Side-chain changes in a nanobody against the competence pilus inhibition repressor

The starting design is a 119-residue nanobody, modelled with all three complementarity-determining regions (CDRs) and part of its framework resting against helices and loops of the competence pilus inhibition repressor from Pseudomonadota. Every structure and outcome here is a computed prediction, not a laboratory measurement. Residues are numbered sequentially along each chain, without an antibody numbering scheme.

Target, possibly a single domain: MDIGRAVRFLRKRQGWTQQQLADFSHTSKSNISNLENGNQGYSPAILEYLAKAFNCSVSQIFLLAENMDNEGNLLKDWQHMPIDVLFIQLPQEVQCQLKHLIFTLIDTKK

Starting design: QLQLVESGGGLVQPGGSLRLSCEASGFIVSYYDMYWYRQAPGKQRELVAFINPGGTISYADSVKGRFTISRDNAKNTVYLQMNSLRPEDTAIYYCVTKKEEGGIYQNYWGKGTPVTVSS

Folding the sequences together gives this model.
């Protein structure tokens, strides 16, 4: 699967250049550029480094990619998106706030 | 209002140590990507260290093994422990974060804390 469009989206969500993502994921700028453009494959190690840099899971990167077209546009409206696709598009601080709220709601039901 | 205040800079001899602090107000540091940058006289700003909410850390090659970034969430503070300091570490050190507002990323910089390494 080509994950380039998801990686580009997540990088831009963080406000990062390709060089910054490369530094944060322990790879080169050219590897990031080739990955984002669909010009090369990826190893399990680079996937884990990317997920850690983005503060997300490898599964979320794939799920985001599955729900995007080649232009990086979402394929469905929000009501038909998996919750993880909606969630991963949010700024990092909003994700943290929502996790805290969701946990509080789950804990209160106990 | 989002604010970042660095402290702990000063004059130190080569081989010495300093701990920089970045105290934040108006936001929770553990929810944001936090950066240390530095700018030496006549040079461009350069990234020194990065920590994200999940605890992933990265360093510039020039400081790996000598500098350590950390976070104290109870004090809403980010630290940069600088060991084995060299004259080339002389710079103004800045604490930085990025926040998206209205679809545009805004960079928030502290005022900086100067570090001078000389004999």
């Amino acid at each position: 699967m080509d994950i380039g469009r998801a990686v580009r989206f997540l990088r831009k969500r963080q406000g990062w250049t390709q060089q910054q993502l490369a530094d944060f994921s322990h790879t080169s700028k050219s590897n990031i550029s080739n990955l984002e453009n669909g010009n090369q494959g990826y190893s399990p190690a680079i996937l884990e480094y990317l997920a850690k840099a983005f503060n997300c899971s490898v599964s979320q990167i794939f799920l985001l990619a599955e729900n995007m077209d080649n232009e990086g546009n979402l394929l469905k409206d929000w009501q038909h998106m998996p919750i993880d696709v909606l969630f991963i598009q949010l700024p990092q601080e909003v994700q943290c706030q929502l996790k805290h709220l969701i946990f509080t709601l789950i804990d209160t039901k106990k | 209002q989002l604010q970042l205040v660095e402290s702990g800079g000063g004059l130190v001899q080569p081989g010495g140590s300093l701990r920089l602090s970045c105290e934040a107000s108006g936001f929770i540091v553990s929810y944001y990507d936090m950066y240390w940058y530095r700018q030496a006289p006549g040079k461009q700003r350069e990234l020194v260290a990065f920590i994200n909410p999940g605890g992933t850390i990265s360093y510039a090659d020039s400081v790996k093994g000598r500098f350590t970034i950390s976070r104290d969430n109870a004090k809403n503070t980010v630290y940069l422990q600088m060991n084995s300091l060299r004259p080339e570490d002389t710079a103004i050190y800045y604490c930085v974060t990025k926040k998206e507002e209205g679809g545009i990323y805004q960079n928030y910089w502290g005022k900086g804390t100067p570090v001078t390494v000389s004999s």

The binder's Tyr35, Leu47, Phe50 and Ser58 gather around target Phe24. CDR1 lies against the target helix bearing Glu93, CDR2 hydrogen-bonds to the target backbone at Lys52 and Ala53, and CDR3 covers target Arg13 to Gly15. Each mutant is made from and compared with the best design so far, called the parent.

The predicted binding outcome for I57L, compared with the parent, is a loss. Ile57 in CDR2 has no consistent partner on the target, and the mutant cannot be placed with confidence, so the contacts do not explain the result.

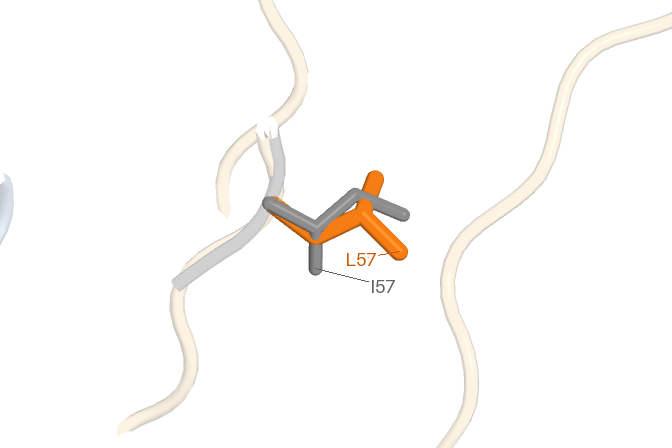
I57L, with the old side chain gray and the new one orange; target residues, blue in other close-ups, are too distant to be drawn. Here and below, any dashes link polar atoms that lie close in one sampled model; some don't hold up in repeat predictions, and the text doesn't count them.

T56S+K98Q+I104S appears highly detrimental to predicted binding. In the parent, Thr56 of CDR2 and Lys98 of CDR3 hydrogen-bond to the backbone of target Lys52 and Gly15, respectively, while Ile104 of CDR3 makes no lasting contact. The mutant has no reliable pose. Either bond may be disturbed, but this combination cannot separate the effects.

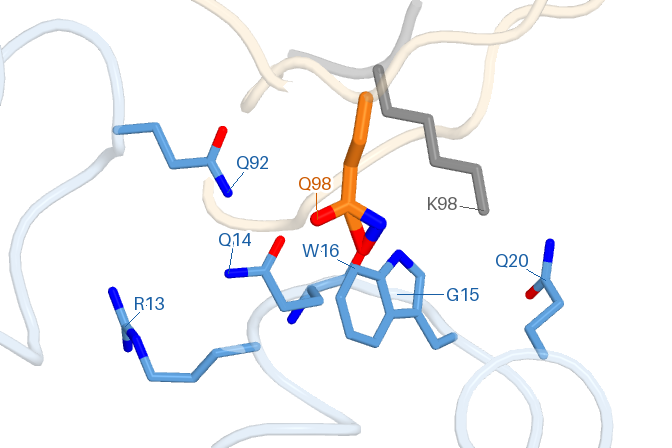
K98Q near target Arg13, Gln14, Gly15, Trp16, Gln20 and Gln92.

After N52Q+E100W+Y105D, the binder is expected to show a large loss in affinity. The parent's Asn52 in CDR2 bonds to the backbone of target Lys52 and Ala53. In CDR3, Glu100 rests on target Pro91, and Tyr105 covers target Arg13 to Gly15. A longer amide, a bulky indole and a new carboxylate arrive together, and without a dependable pose none can be singled out.

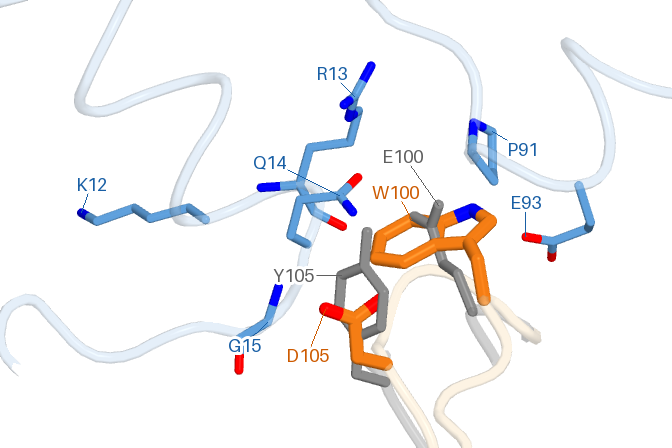
E100W and Y105D on the parent's pose, near target Lys12 to Gly15, Pro91 and Glu93.

In CDR2, G54M greatly weakens modelled binding. The parent's Gly54 hydrogen-bonds through its backbone to target Asn55, whereas the mutant's placement is uncertain. Glycine permits backbone angles that other residues resist, so adding a side chain may distort this loop.

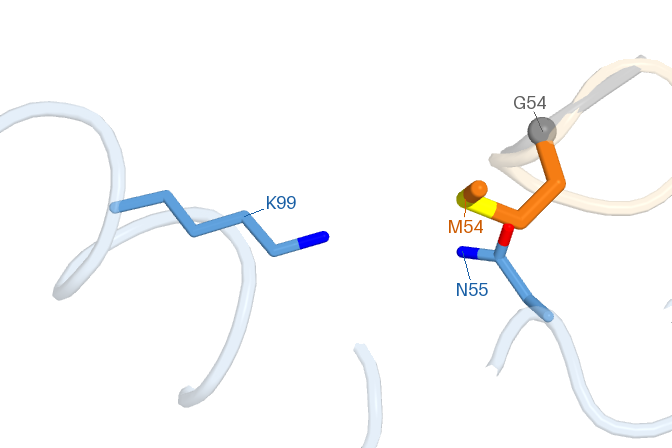
G54M on the parent's pose, near target Asn55 and Lys99.

Against the parent, Y31W is predicted to give a much poorer binder. Tyr31 of CDR1 lies against target Glu93, Cys96 and Gln97, with a backbone-to-backbone hydrogen bond to Glu93. No trustworthy arrangement emerges with tryptophan, suggesting that aromatic character alone is not enough to fit this helix surface.

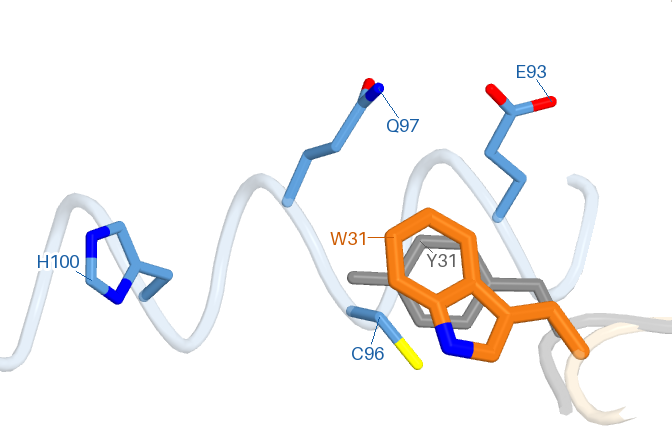
Y31W beside target Glu93, Cys96, Gln97 and His100.

The computed binding outcome for Y32R+N52D+Y105H is a large loss. The parent's Tyr32 in CDR1 touches target Glu93, while its Asn52 and Tyr105 bond to the target backbone. Arginine could in principle pair with the glutamate, but no clear pose supports this. Aspartate lacks asparagine's hydrogen-bond donor, a possible cost that is not isolated here.

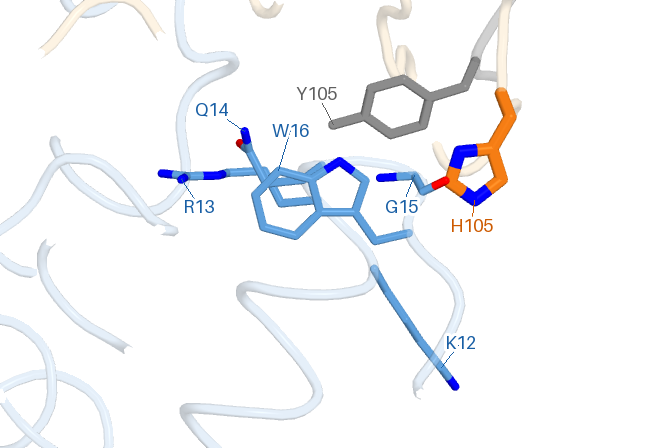
Y105H on the parent's pose, near target Lys12 to Trp16.

K98Q alone appears strongly detrimental to predicted binding. The parent's Lys98 bonds to the backbone of target Gly15, and the mutant has no well-defined placement. Glutamine can also donate a hydrogen bond, but it is shorter and neutral, so reach or charge probably matters. This mutation could account for much of the loss with T56S+K98Q+I104S.

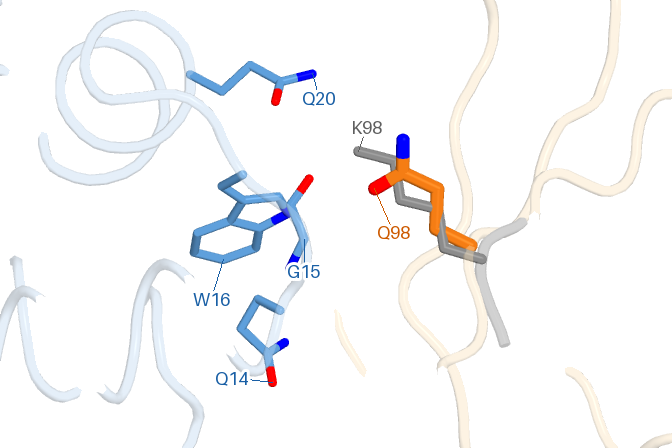
K98Q on the parent's pose, near target Gln14, Gly15, Trp16 and Gln20.

After P53S+G54T+E100L, expected affinity falls far below the parent's. Pro53 of CDR2 sits against target Gln92 and Cys96, neighbouring Gly54 bonds to target Asn55, and the binder's Glu100 meets target Pro91. The new contacts are unresolved. Replacing both proline and glycine may reshape CDR2, although the leucine could also contribute.

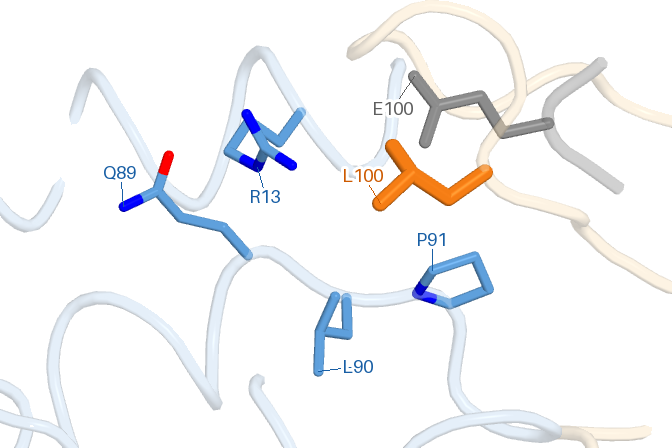
E100L near target Arg13, Gln89, Leu90 and Pro91.

In CDR2, T56S alone weakens modelled binding. The parent's Thr56 both leans on target Lys52 and bonds to its backbone. Serine keeps the hydroxyl but lacks the methyl group, which may supply packing or orient that bond. The mutant's pose is too uncertain to confirm either role.

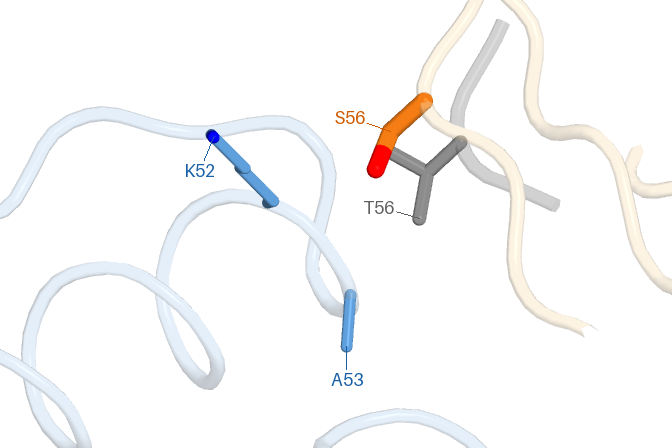
T56S beside target Lys52 and Ala53.

Against the parent, Y105W is predicted to leave binding about unchanged. Both rings at this CDR3 position cover target Arg13, Gln14 and Gly15, and the hydrogen bond moves from the backbone of target Arg13 to that of Lys12. The exchange seems even, and the parent keeps its tyrosine.

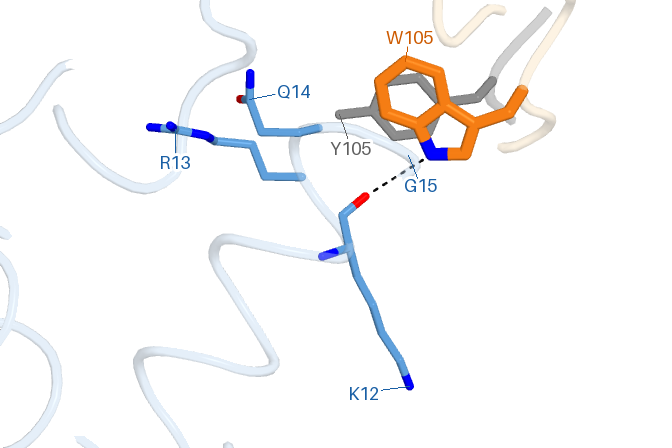
Y105W beside target Lys12 to Gly15.

For Y32F+F50L+Y105F, the predicted outcome is a large loss of binding. The parent's Phe50 in CDR2 nestles against target Trp16 and Phe24, its Tyr32 touches target Glu93, and its Tyr105 bonds to the backbone of target Arg13. The mutant gives up one aromatic ring and two hydroxyls and cannot be reliably positioned. Lost packing, lost hydrogen bonding or both may be responsible.

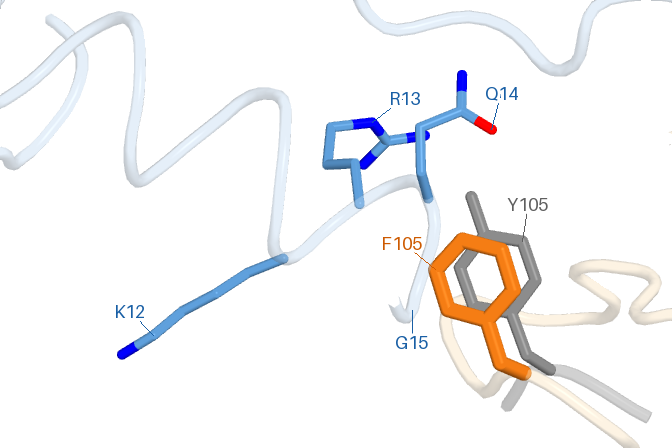
Y105F beside target Lys12 to Gly15.

Y31M appears very harmful to computed binding. A flexible chain replaces the CDR1 ring that lies on target Glu93, Cys96 and Gln97, and no convincing pose results. Taken with Y31W, this suggests that the site favors tyrosine's particular shape or hydroxyl over general hydrophobic bulk.

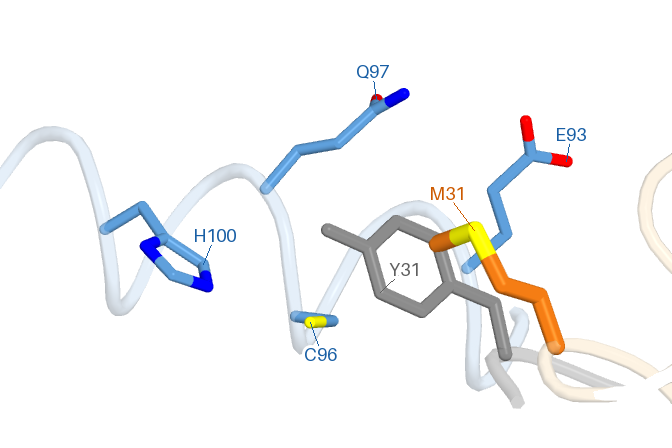
Y31M beside target Glu93, Cys96, Gln97 and His100.

After S30N, the binder is expected to show a steep drop in affinity. Ser30 of CDR1 only grazes target Cys96, and the asparagine's contacts cannot be assigned. So slight a contact does not explain so large an effect.

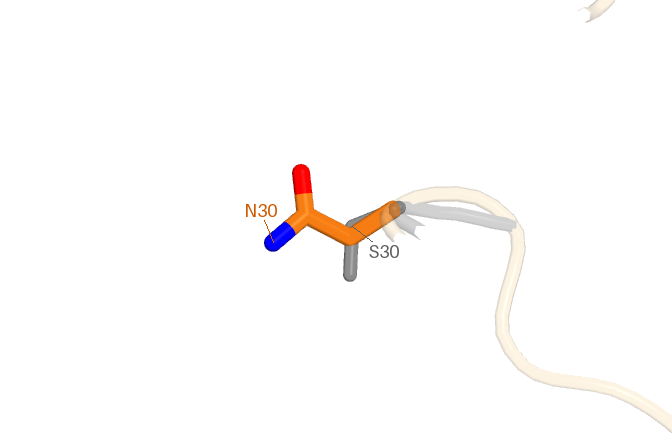
S30N on the parent's pose, with no target residue close enough to be drawn.

In CDR2, G54N sharply weakens predicted binding. The parent's backbone bond to target Asn55 again gives way to an uncertain placement. Since polar asparagine and nonpolar methionine both fare badly, the difficulty is plausibly having any side chain here.

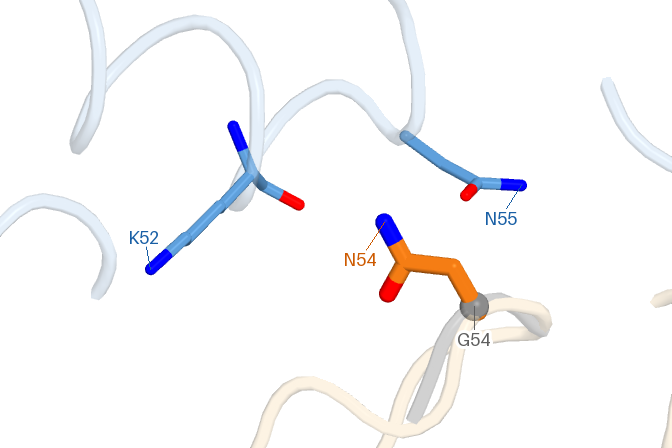
G54N on the parent's pose, near target Lys52 and Asn55.

Against the parent, D33N+I57L+Y105N is predicted to give a much better binder. In CDR1, Asp33 bonds to target Gln14, and Asn33 keeps that bond while adding one to target Gln92, perhaps because an amide can both donate and accept. The binder's Asn105 retains the bond to the backbone of target Arg13 without the tyrosine's packing, and its unchanged Glu100 gains a salt bridge to that arginine. Leu57 of CDR2 just brushes target His26.

Because I57L alone is unfavorable, the asparagines are the likelier source of the gain, but neither is isolated and leucine may behave differently in their company. All three mutations are carried forward in the new parent.

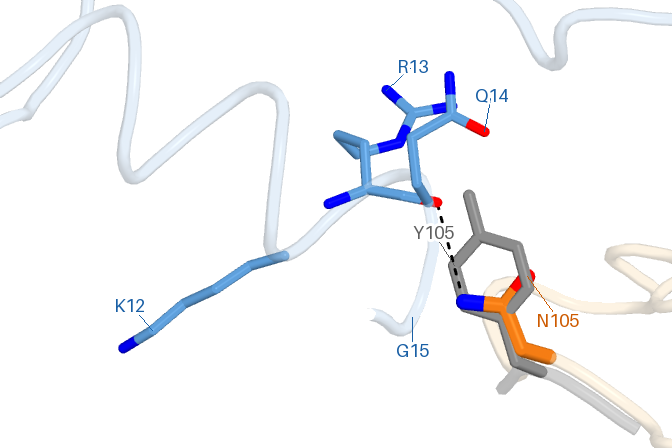
Y105N beside target Lys12 to Gly15.

The predicted binding outcome for Y32N, relative to this new parent, is a gain. Tyr32 of CDR1 only rests against target Glu93, whereas Asn32 also hydrogen-bonds to it, and the binder's Lys99 gains a salt bridge to the same glutamate. A small donor may suit this acidic residue while leaving the lysine room to approach. Meanwhile, the binder's Glu100 shifts its packing from target Pro91 to Arg13, and its Asn105 loses the bond to that arginine's backbone. Y32N is kept.

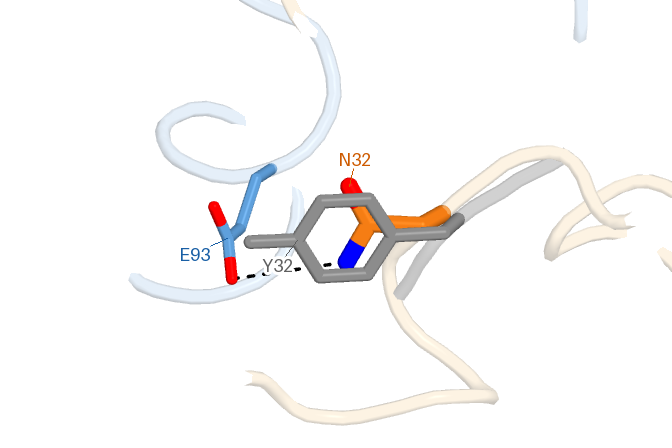
Y32N beside target Glu93.

The best design overall is Y32N+D33N+I57L+Y105N. It has a confidently modelled interface and is predicted to bind far better than the starting design.

Final design: QLQLVESGGGLVQPGGSLRLSCEASGFIVSYNNMYWYRQAPGKQRELVAFINPGGTLSYADSVKGRFTISRDNAKNTVYLQMNSLRPEDTAIYYCVTKKEEGGINQNYWGKGTPVTVSS

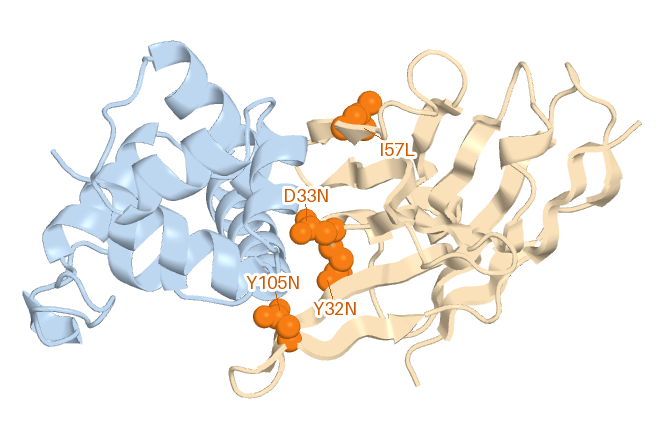
The whole final complex, with the target pale blue, the binder pale orange and the side chains that differ from the start as orange spheres.

For this target, the predictions favor a hydrophobic patch accompanied by closely fitted polar contacts. The binder's Tyr35, Leu47, Phe50 and Ser58 surround target Phe24, with Tyr35 and Phe50 also engaging target Trp16. The binder's Tyr37 bonds to target Gln20, its Asn52 bonds to the backbone of target Lys52 and Ala53, and its Pro53 meets target Gln92 and Cys96. These roles rest on the modelled contacts, since none of these binder residues is mutated alone. Single mutations give firmer support for tyrosine at binder position 31, glycine at 54, threonine at 56 and lysine at 98, as well as serine at 30, for reasons that remain unclear.

Around target Arg13, Gln14, Gln92 and Glu93, the predictions favor compact hydrogen-bonding side chains and complementary charges: asparagine at binder positions 32 and 33, Lys99 facing target Glu93, and Glu100 facing target Arg13. Of these, only the benefit of Asn32 is isolated. Binder position 105 need not be aromatic, as its final asparagine lies on target Gly15 and bonds to the backbone of target Lys12. The changes to avoid are adding a side chain at binder position 54, exchanging Tyr31 for other bulky residues, and shortening Thr56 or Lys98, where even a replacement that can still hydrogen-bond lowers predicted affinity.